The target is an RNA polymerase sigma-70 region 4 domain-containing protein from Mycoplasmatota.

Target sequence: MNDVKEYLSRYHNTKVKIQKLQALVDEYIRLANEIPGIQFDAIRVDGGKNLKVPFEKWILKALDYELEIKDTETNLPIIKADILKTIEQLKDSEKERVLILRYIDWLTWNQIADEMYISRSTVKRWHLKALSLLKI

Starting minibinder: MSEEPVKIVEKPLERAKSRGLEGVAEILSDLLEFVKNFEKSGGSPEDLAKEVIKAIKRIRESQ

Structure prediction before any mutation:
Amino acid sequence: MNDVKEYLSRYHNTKVKIQKLQALVDEYIRLANEIPGIQFDAIRVDGGKNLKVPFEKWILKALDYELEIKDTETNLPIIKADILKTIEQLKDSEKERVLILRYIDWLTWNQIADEMYISRSTVKRWHLKALSLLKI
Amino acid sequence: MSEEPVKIVEKPLERAKSRGLEGVAEILSDLLEFVKNFEKSGGSPEDLAKEVIKAIKRIRESQ
């Protein structure tokens, strides 16, 4: 059951990973443009050593993150298609729609209930049944 | 300096080439040439940062 949820959540989790990396790169760029001196004064170790992280090294680290974003973005449609193919195996259009709305569109239970014109309790019941029928 | 900027750019370039990201590889090749000259000439860290930021923006706009 938890393994099925984790598998179905891969599309959302990958989008969250991309968002987190984008925010990290944007922060590095903001710091580089706004306060250049801070970038050269990164770390001081007690005991007399000054372990500065060279500005070029951490901005070059941001470059590496940007490439990881690009690579991860190419995987998104593949992950989505794999999940949709797995959901299709249910052969039950209503339960398939619950899973698509939940794991691809990431709607809340209330939003899914509104979209499908059913109660929230029915959505949760159909979701639980759909998870029990899937094999990954 | 134990980690050289040239080596740091070469790794992402090789990865972009191996993945067939030709637009990204071209951008990183341009940056690599700048970094090689930067290391030899001893340019300012600010100039290096501007070129890396320019490369990041170009990568975001590429397919």

All structures and binding changes below are computational predictions, with no measurement to confirm them.

## Mutant 1: position 21

L21→Y is predicted to strengthen binding. In a binder loop, L21 only grazes target L67. Tyrosine lies against target K70 and D71 and hydrogen bonds to D71, and a ring with a polar tip plausibly suits this charged patch. Binder R15 loses its salt bridge to target D64, but the mutant still becomes the reference.

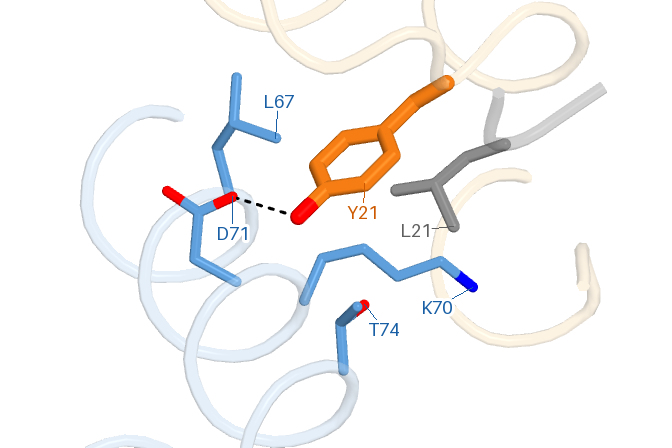
L21→Y near target L67, K70, D71 and T74, with the old side chain gray, the new one orange and target residues blue. These views use one predicted model apiece and draw its polar contacts as dashes; the discussion ignores those that don't recur across predictions.

## Mutant 2: position 52

V52→I, in binder helix 3, is inferior by the score. Isoleucine keeps valine's contact with target I59 and adds L60, while binder P12 loses target L63. These small changes do not clearly explain the result. The reference keeps valine.

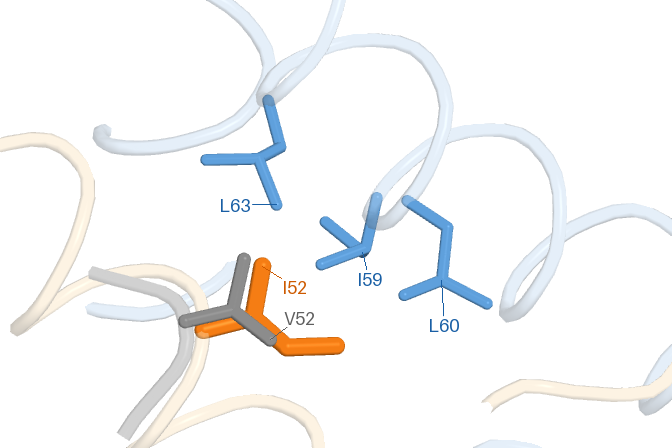
V52→I beside target I59, L60 and L63.

## Mutant 3: positions 49 and 53

Together, A49→L and I53→L in helix 3 are computed to be unfavorable. L49 extends alanine's contact with target F55 to A32 and F40, whereas L53 holds target I29 but loses I59. The binder shifts, and its L28 and I56 come away from target L63. Local gains may be costing fit elsewhere, though neither substitution can be blamed individually. Both are dropped.

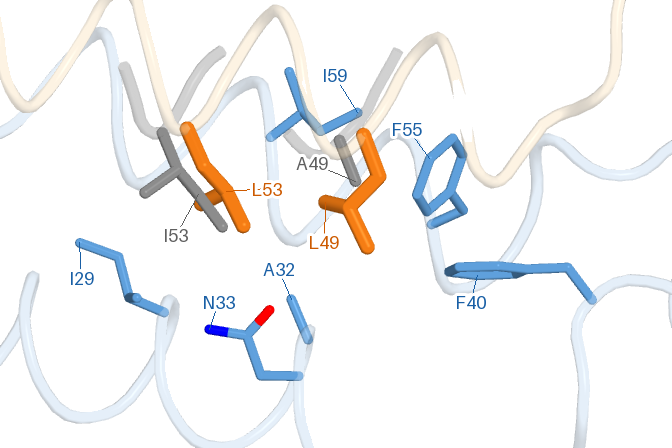
A49→L and I53→L among target I29, A32, F40, F55 and I59.

## Mutant 4: positions 4 and 59

The pair E4→S and I59→F is predicted to weaken binding. Loop position 4 has no lasting target contact with either residue. In helix 3, F59 keeps isoleucine's contact with target E66 and adds K70. The contacts offer no clear reason for the decline, and neither substitution is kept.

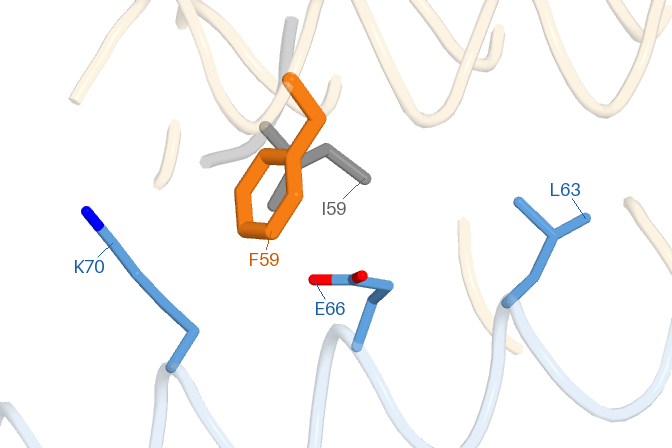
I59→F near target L63, E66 and K70.

## Mutant 5: position 16

A16→T leaves the score about level. Alanine in helix 1 just brushes target L67, and threonine makes no consistent contact. Nearby contacts reshuffle, with binder L28 gaining target L67 and R15 losing it. The reference stands.

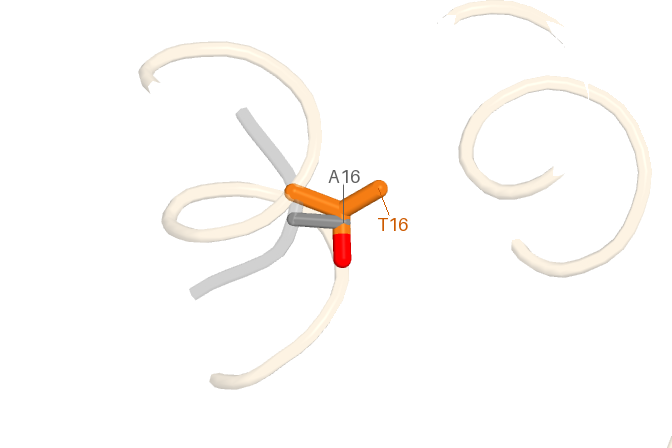
A16→T, with no target residue close enough to draw.

## Mutant 6: position 56

I56→E is predicted to destabilize the complex severely. From helix 3, isoleucine nestles among target V25, A62, L63 and E66, but the mutant cannot be placed on the target with confidence. Glutamate would probably bury a charge in a mostly nonpolar pocket, next to another acid. Isoleucine stays.

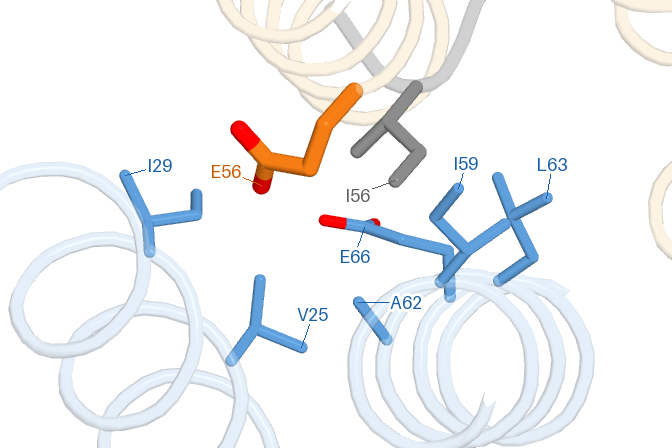
I56→E among target V25, I29, I59, A62, L63 and E66.

## Mutant 7: position 60

With R60→H, the binder is predicted to bind much more weakly. Arginine in helix 3 forms salt bridges to target D26 and E66. Histidine still hydrogen bonds to both, but it is shorter and mostly neutral, so the loss of charge pairing is the likely cost. The reference keeps arginine.

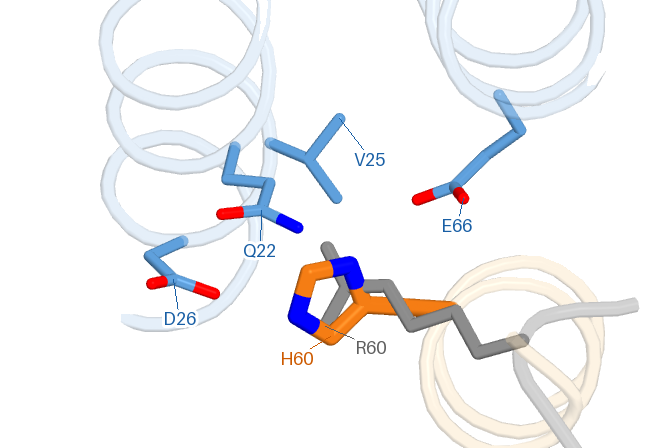
R60→H facing target D26 and E66.

## Mutant 8: position 12

P12→L is superior by the score. Proline in helix 1 touches target L63 and L67, and leucine covers these and D64 too. Binder R15 also recovers its salt bridge to target D64 and hydrogen bonds to that residue's backbone. Leucine probably fits the nonpolar surface more fully, and it is generally better suited to a helix. This mutant is the new reference.

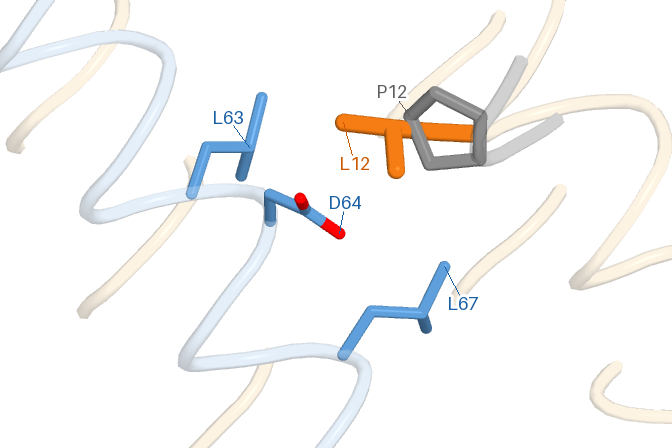
P12→L against target L63, D64 and L67.

## Mutant 9: positions 48 and 49

Combining L48→F and A49→F is predicted to stabilize the complex. In helix 3, L48 touches only target E56, while F48 spreads over F55, E56, I59 and L60. A49 meets only target F55, while F49 reaches A32, F40, F55, W58 and I59. Binder V9 and F38 also gain contacts with target L60 and F55, respectively.

Large rings seem well matched to this aromatic, hydrophobic surface, although the credit cannot be divided between them. Both enter the reference.

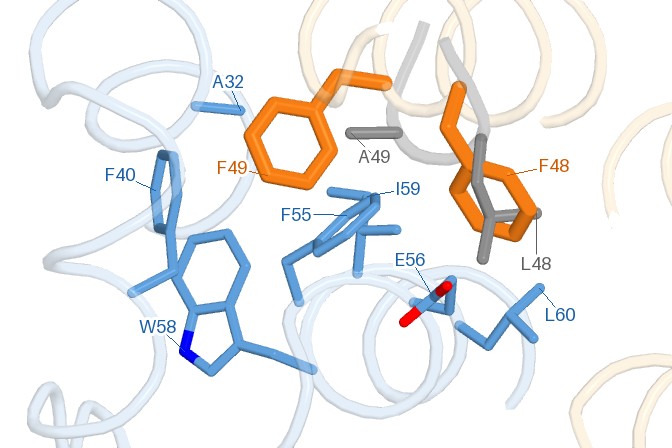
L48→F and A49→F beside target A32, F40, F55, E56, W58, I59 and L60.

## Mutant 10: positions 48 and 60

F48→H with R60→K is far inferior by the score. Of phenylalanine's target partners, H48 retains only F55. K60 keeps the salt bridge to target D26 but loses the one to E66. The binder moves, separating its V9 from target L60 and its F38 and P45 from target F55. Either the more polar ring or the reduced charge pairing could be responsible, and both substitutions are discarded.

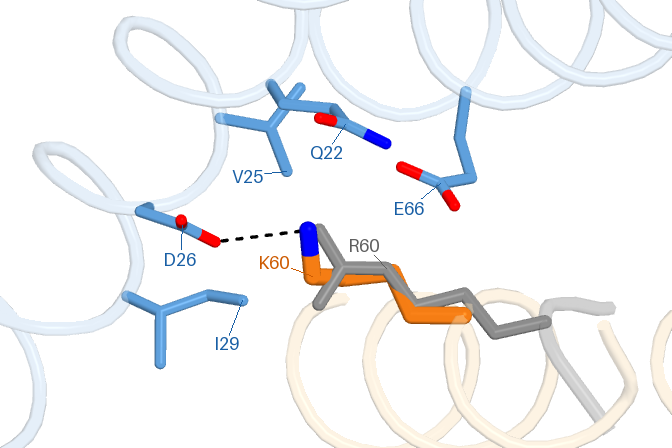
R60→K near target D26 and E66.

## Mutant 11: position 48

F48→Y is computed to be roughly neutral. Tyrosine preserves the contacts with target F55, E56 and I59, giving up L60. The shared ring apparently does most of the work, and the hydroxyl brings no evident benefit. F48 stays in the reference.

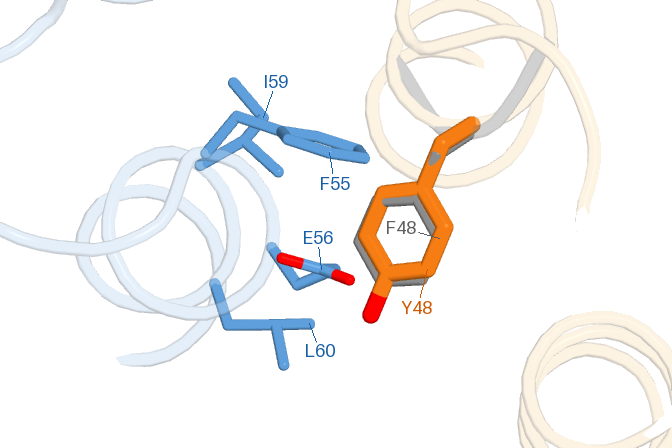
F48→Y over target F55, E56, I59 and L60.

## Mutant 12: position 3

E3→Q is computed to be strongly unfavorable. Glutamate in the binder's N-terminal loop makes only glancing contact with target K57, yet the mutant has no reliable docked arrangement. So slight a contact does not explain so large an effect. The substitution is not kept.

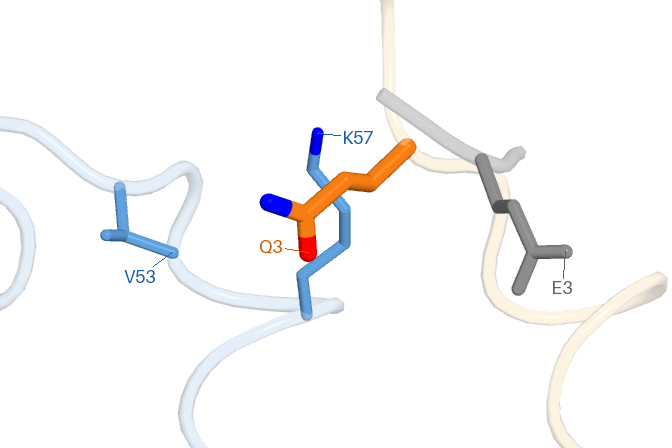
E3→Q near target V53 and K57, with the mutant overlaid on the reference pose.

## Mutant 13: position 48

The score hardly moves with F48→M. Methionine still rests on target F55 and E56, without phenylalanine's reach to I59 and L60, and binder S62 loses its hydrogen bonds to target K70. A sizeable nonpolar side chain seems to suffice here, even without a ring. The reference is unchanged.

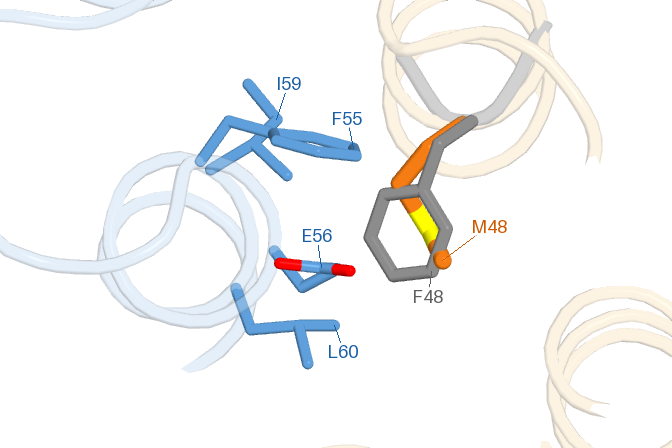
F48→M next to target F55, E56, I59 and L60.

## Mutant 14: position 49

F49→E is predicted to weaken binding sharply. The contacts with target A32, F40, F55, W58 and I59 disappear, and the binder docks differently, with glutamate against target L60. The hydrophobic pocket probably cannot accommodate a charge. F49 is retained.

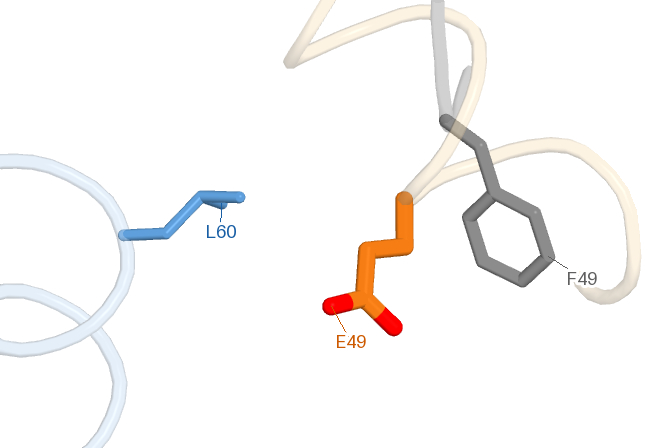
F49→E near target L60, with the reference binder overlaid on the new pose.

## Mutant 15: position 3

For E3→G, predicted binding is essentially unchanged. Glycine gives up the faint contact with target K57 and makes no stable replacement. Since it also removes the charge, charge loss alone cannot account for the glutamine result, which remains unexplained. The reference keeps E3.

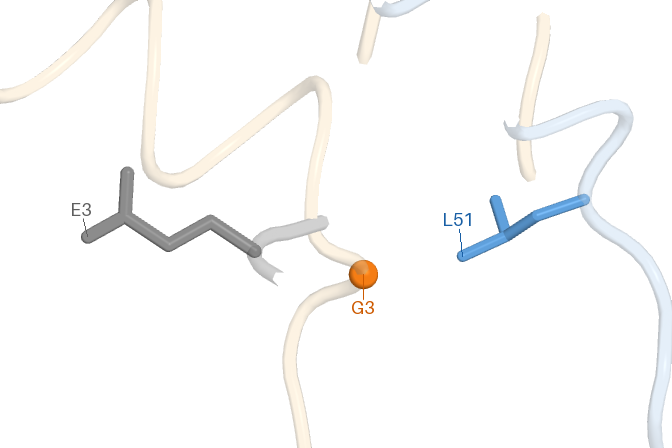
E3→G near target L51, with the reference binder overlaid on the new pose.

## Mutant 16: position 52

On the present reference, V52→I is about even by the score. Valine now touches both target I59 and L60, and isoleucine does the same. Its earlier penalty may have depended on the surrounding residues, but in neither setting does the extra methyl group help. Valine stays.

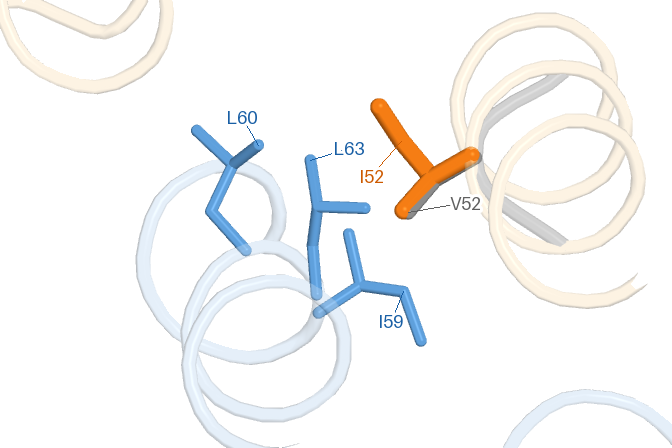
V52→I alongside target I59, L60 and L63.

## Mutant 17: position 8

I8→L is predicted to destabilize the complex greatly. Isoleucine in helix 1 leans on target L60, whereas the mutant yields no trustworthy binding pose. The two residues are equally large, so branching may matter, but the contacts cannot establish that. I8 remains.

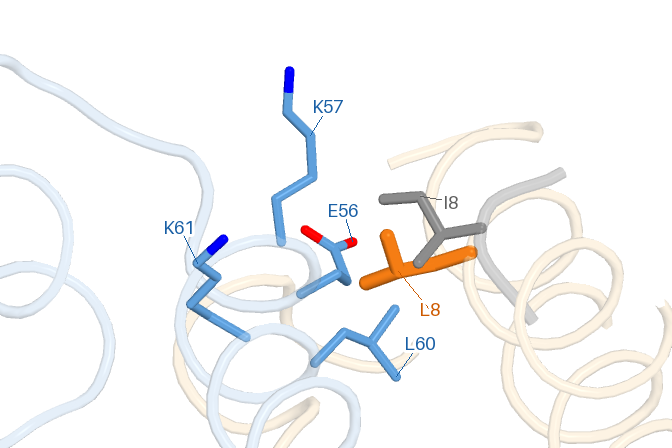
I8→L near target E56, K57, L60 and K61, with the mutant overlaid on the reference pose.

## Mutant 18: position 48

The F48→R mutant is predicted to bind far more weakly. Arginine merely skims target F55 and loses E56, I59 and L60. As in the mutant containing H48, the binder shifts and its V9, F38 and P45 lose target contacts. With tyrosine and methionine tolerated, this suggests that the site needs a largely nonpolar side chain, despite the acidic target E56 nearby. The reference keeps F48.

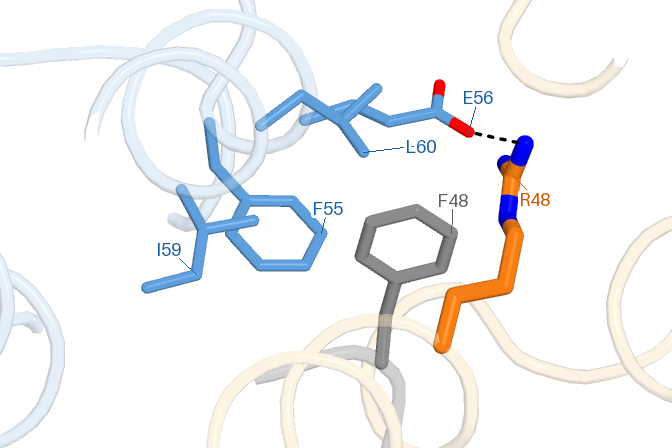
F48→R by target F55, E56, I59 and L60.

## Mutant 19: position 30

D30→E makes little difference to the score. Neither acid in helix 2 has a persistent target contact, which fits the outcome. Among small changes elsewhere, binder E39 approaches the like-charged target E56, and binder I59 gains a backbone hydrogen bond to target K70. The substitution is not adopted.

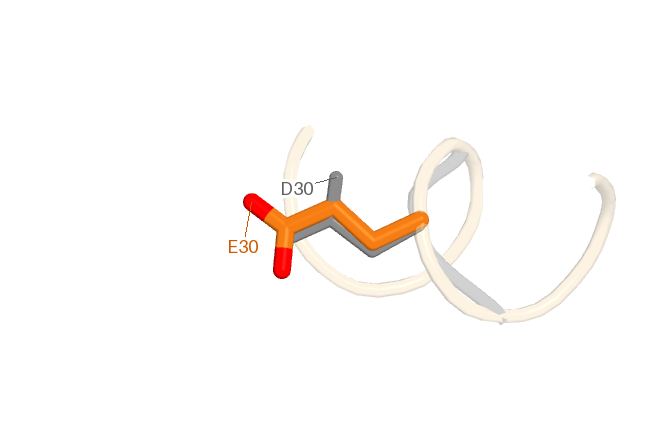
D30→E, with no target residue near enough to show.

## The resulting design

The best design is mutant 9, which carries P12→L, L21→Y, L48→F and A49→F. It is far superior to the start by the score, and its interface is predicted with confidence.

Final sequence: MSEEPVKIVEKLLERAKSRGYEGVAEILSDLLEFVKNFEKSGGSPEDFFKEVIKAIKRIRESQ

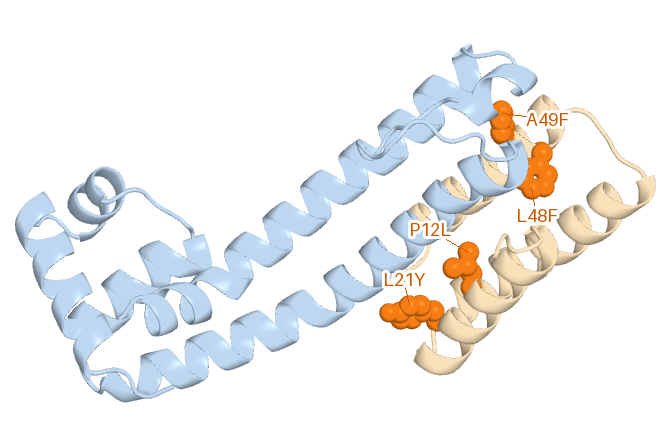
The whole final complex, with the target pale blue, the binder pale orange and side chains that differ from the start as orange spheres.

## What the predictions favor

The predictions favor broad nonpolar coverage of the target's helical face. Binder F49 fills the pocket around target F40, F55 and W58, while position 48 covers the adjoining surface with phenylalanine, or about equally well with tyrosine or methionine. Aliphatic binder residues continue the interface, with I8 and V52 on target L60, L12 on target L63 and L67, and I56 among target V25, A62 and L63.

At the polar margins, they favor arginine at binder position 60, pairing with target D26 and E66, and tyrosine at 21, hydrogen bonding to target D71. Binder R15 and R19 add modelled salt bridges to target D64 and D71, though neither is tested by substitution.

The predictions argue against arginine at binder position 48, glutamate at 49 or 56, and histidine at 60. Even the conservative I8→L and E3→Q fare badly, for unclear reasons, and added contacts alone do not guarantee tighter predicted binding.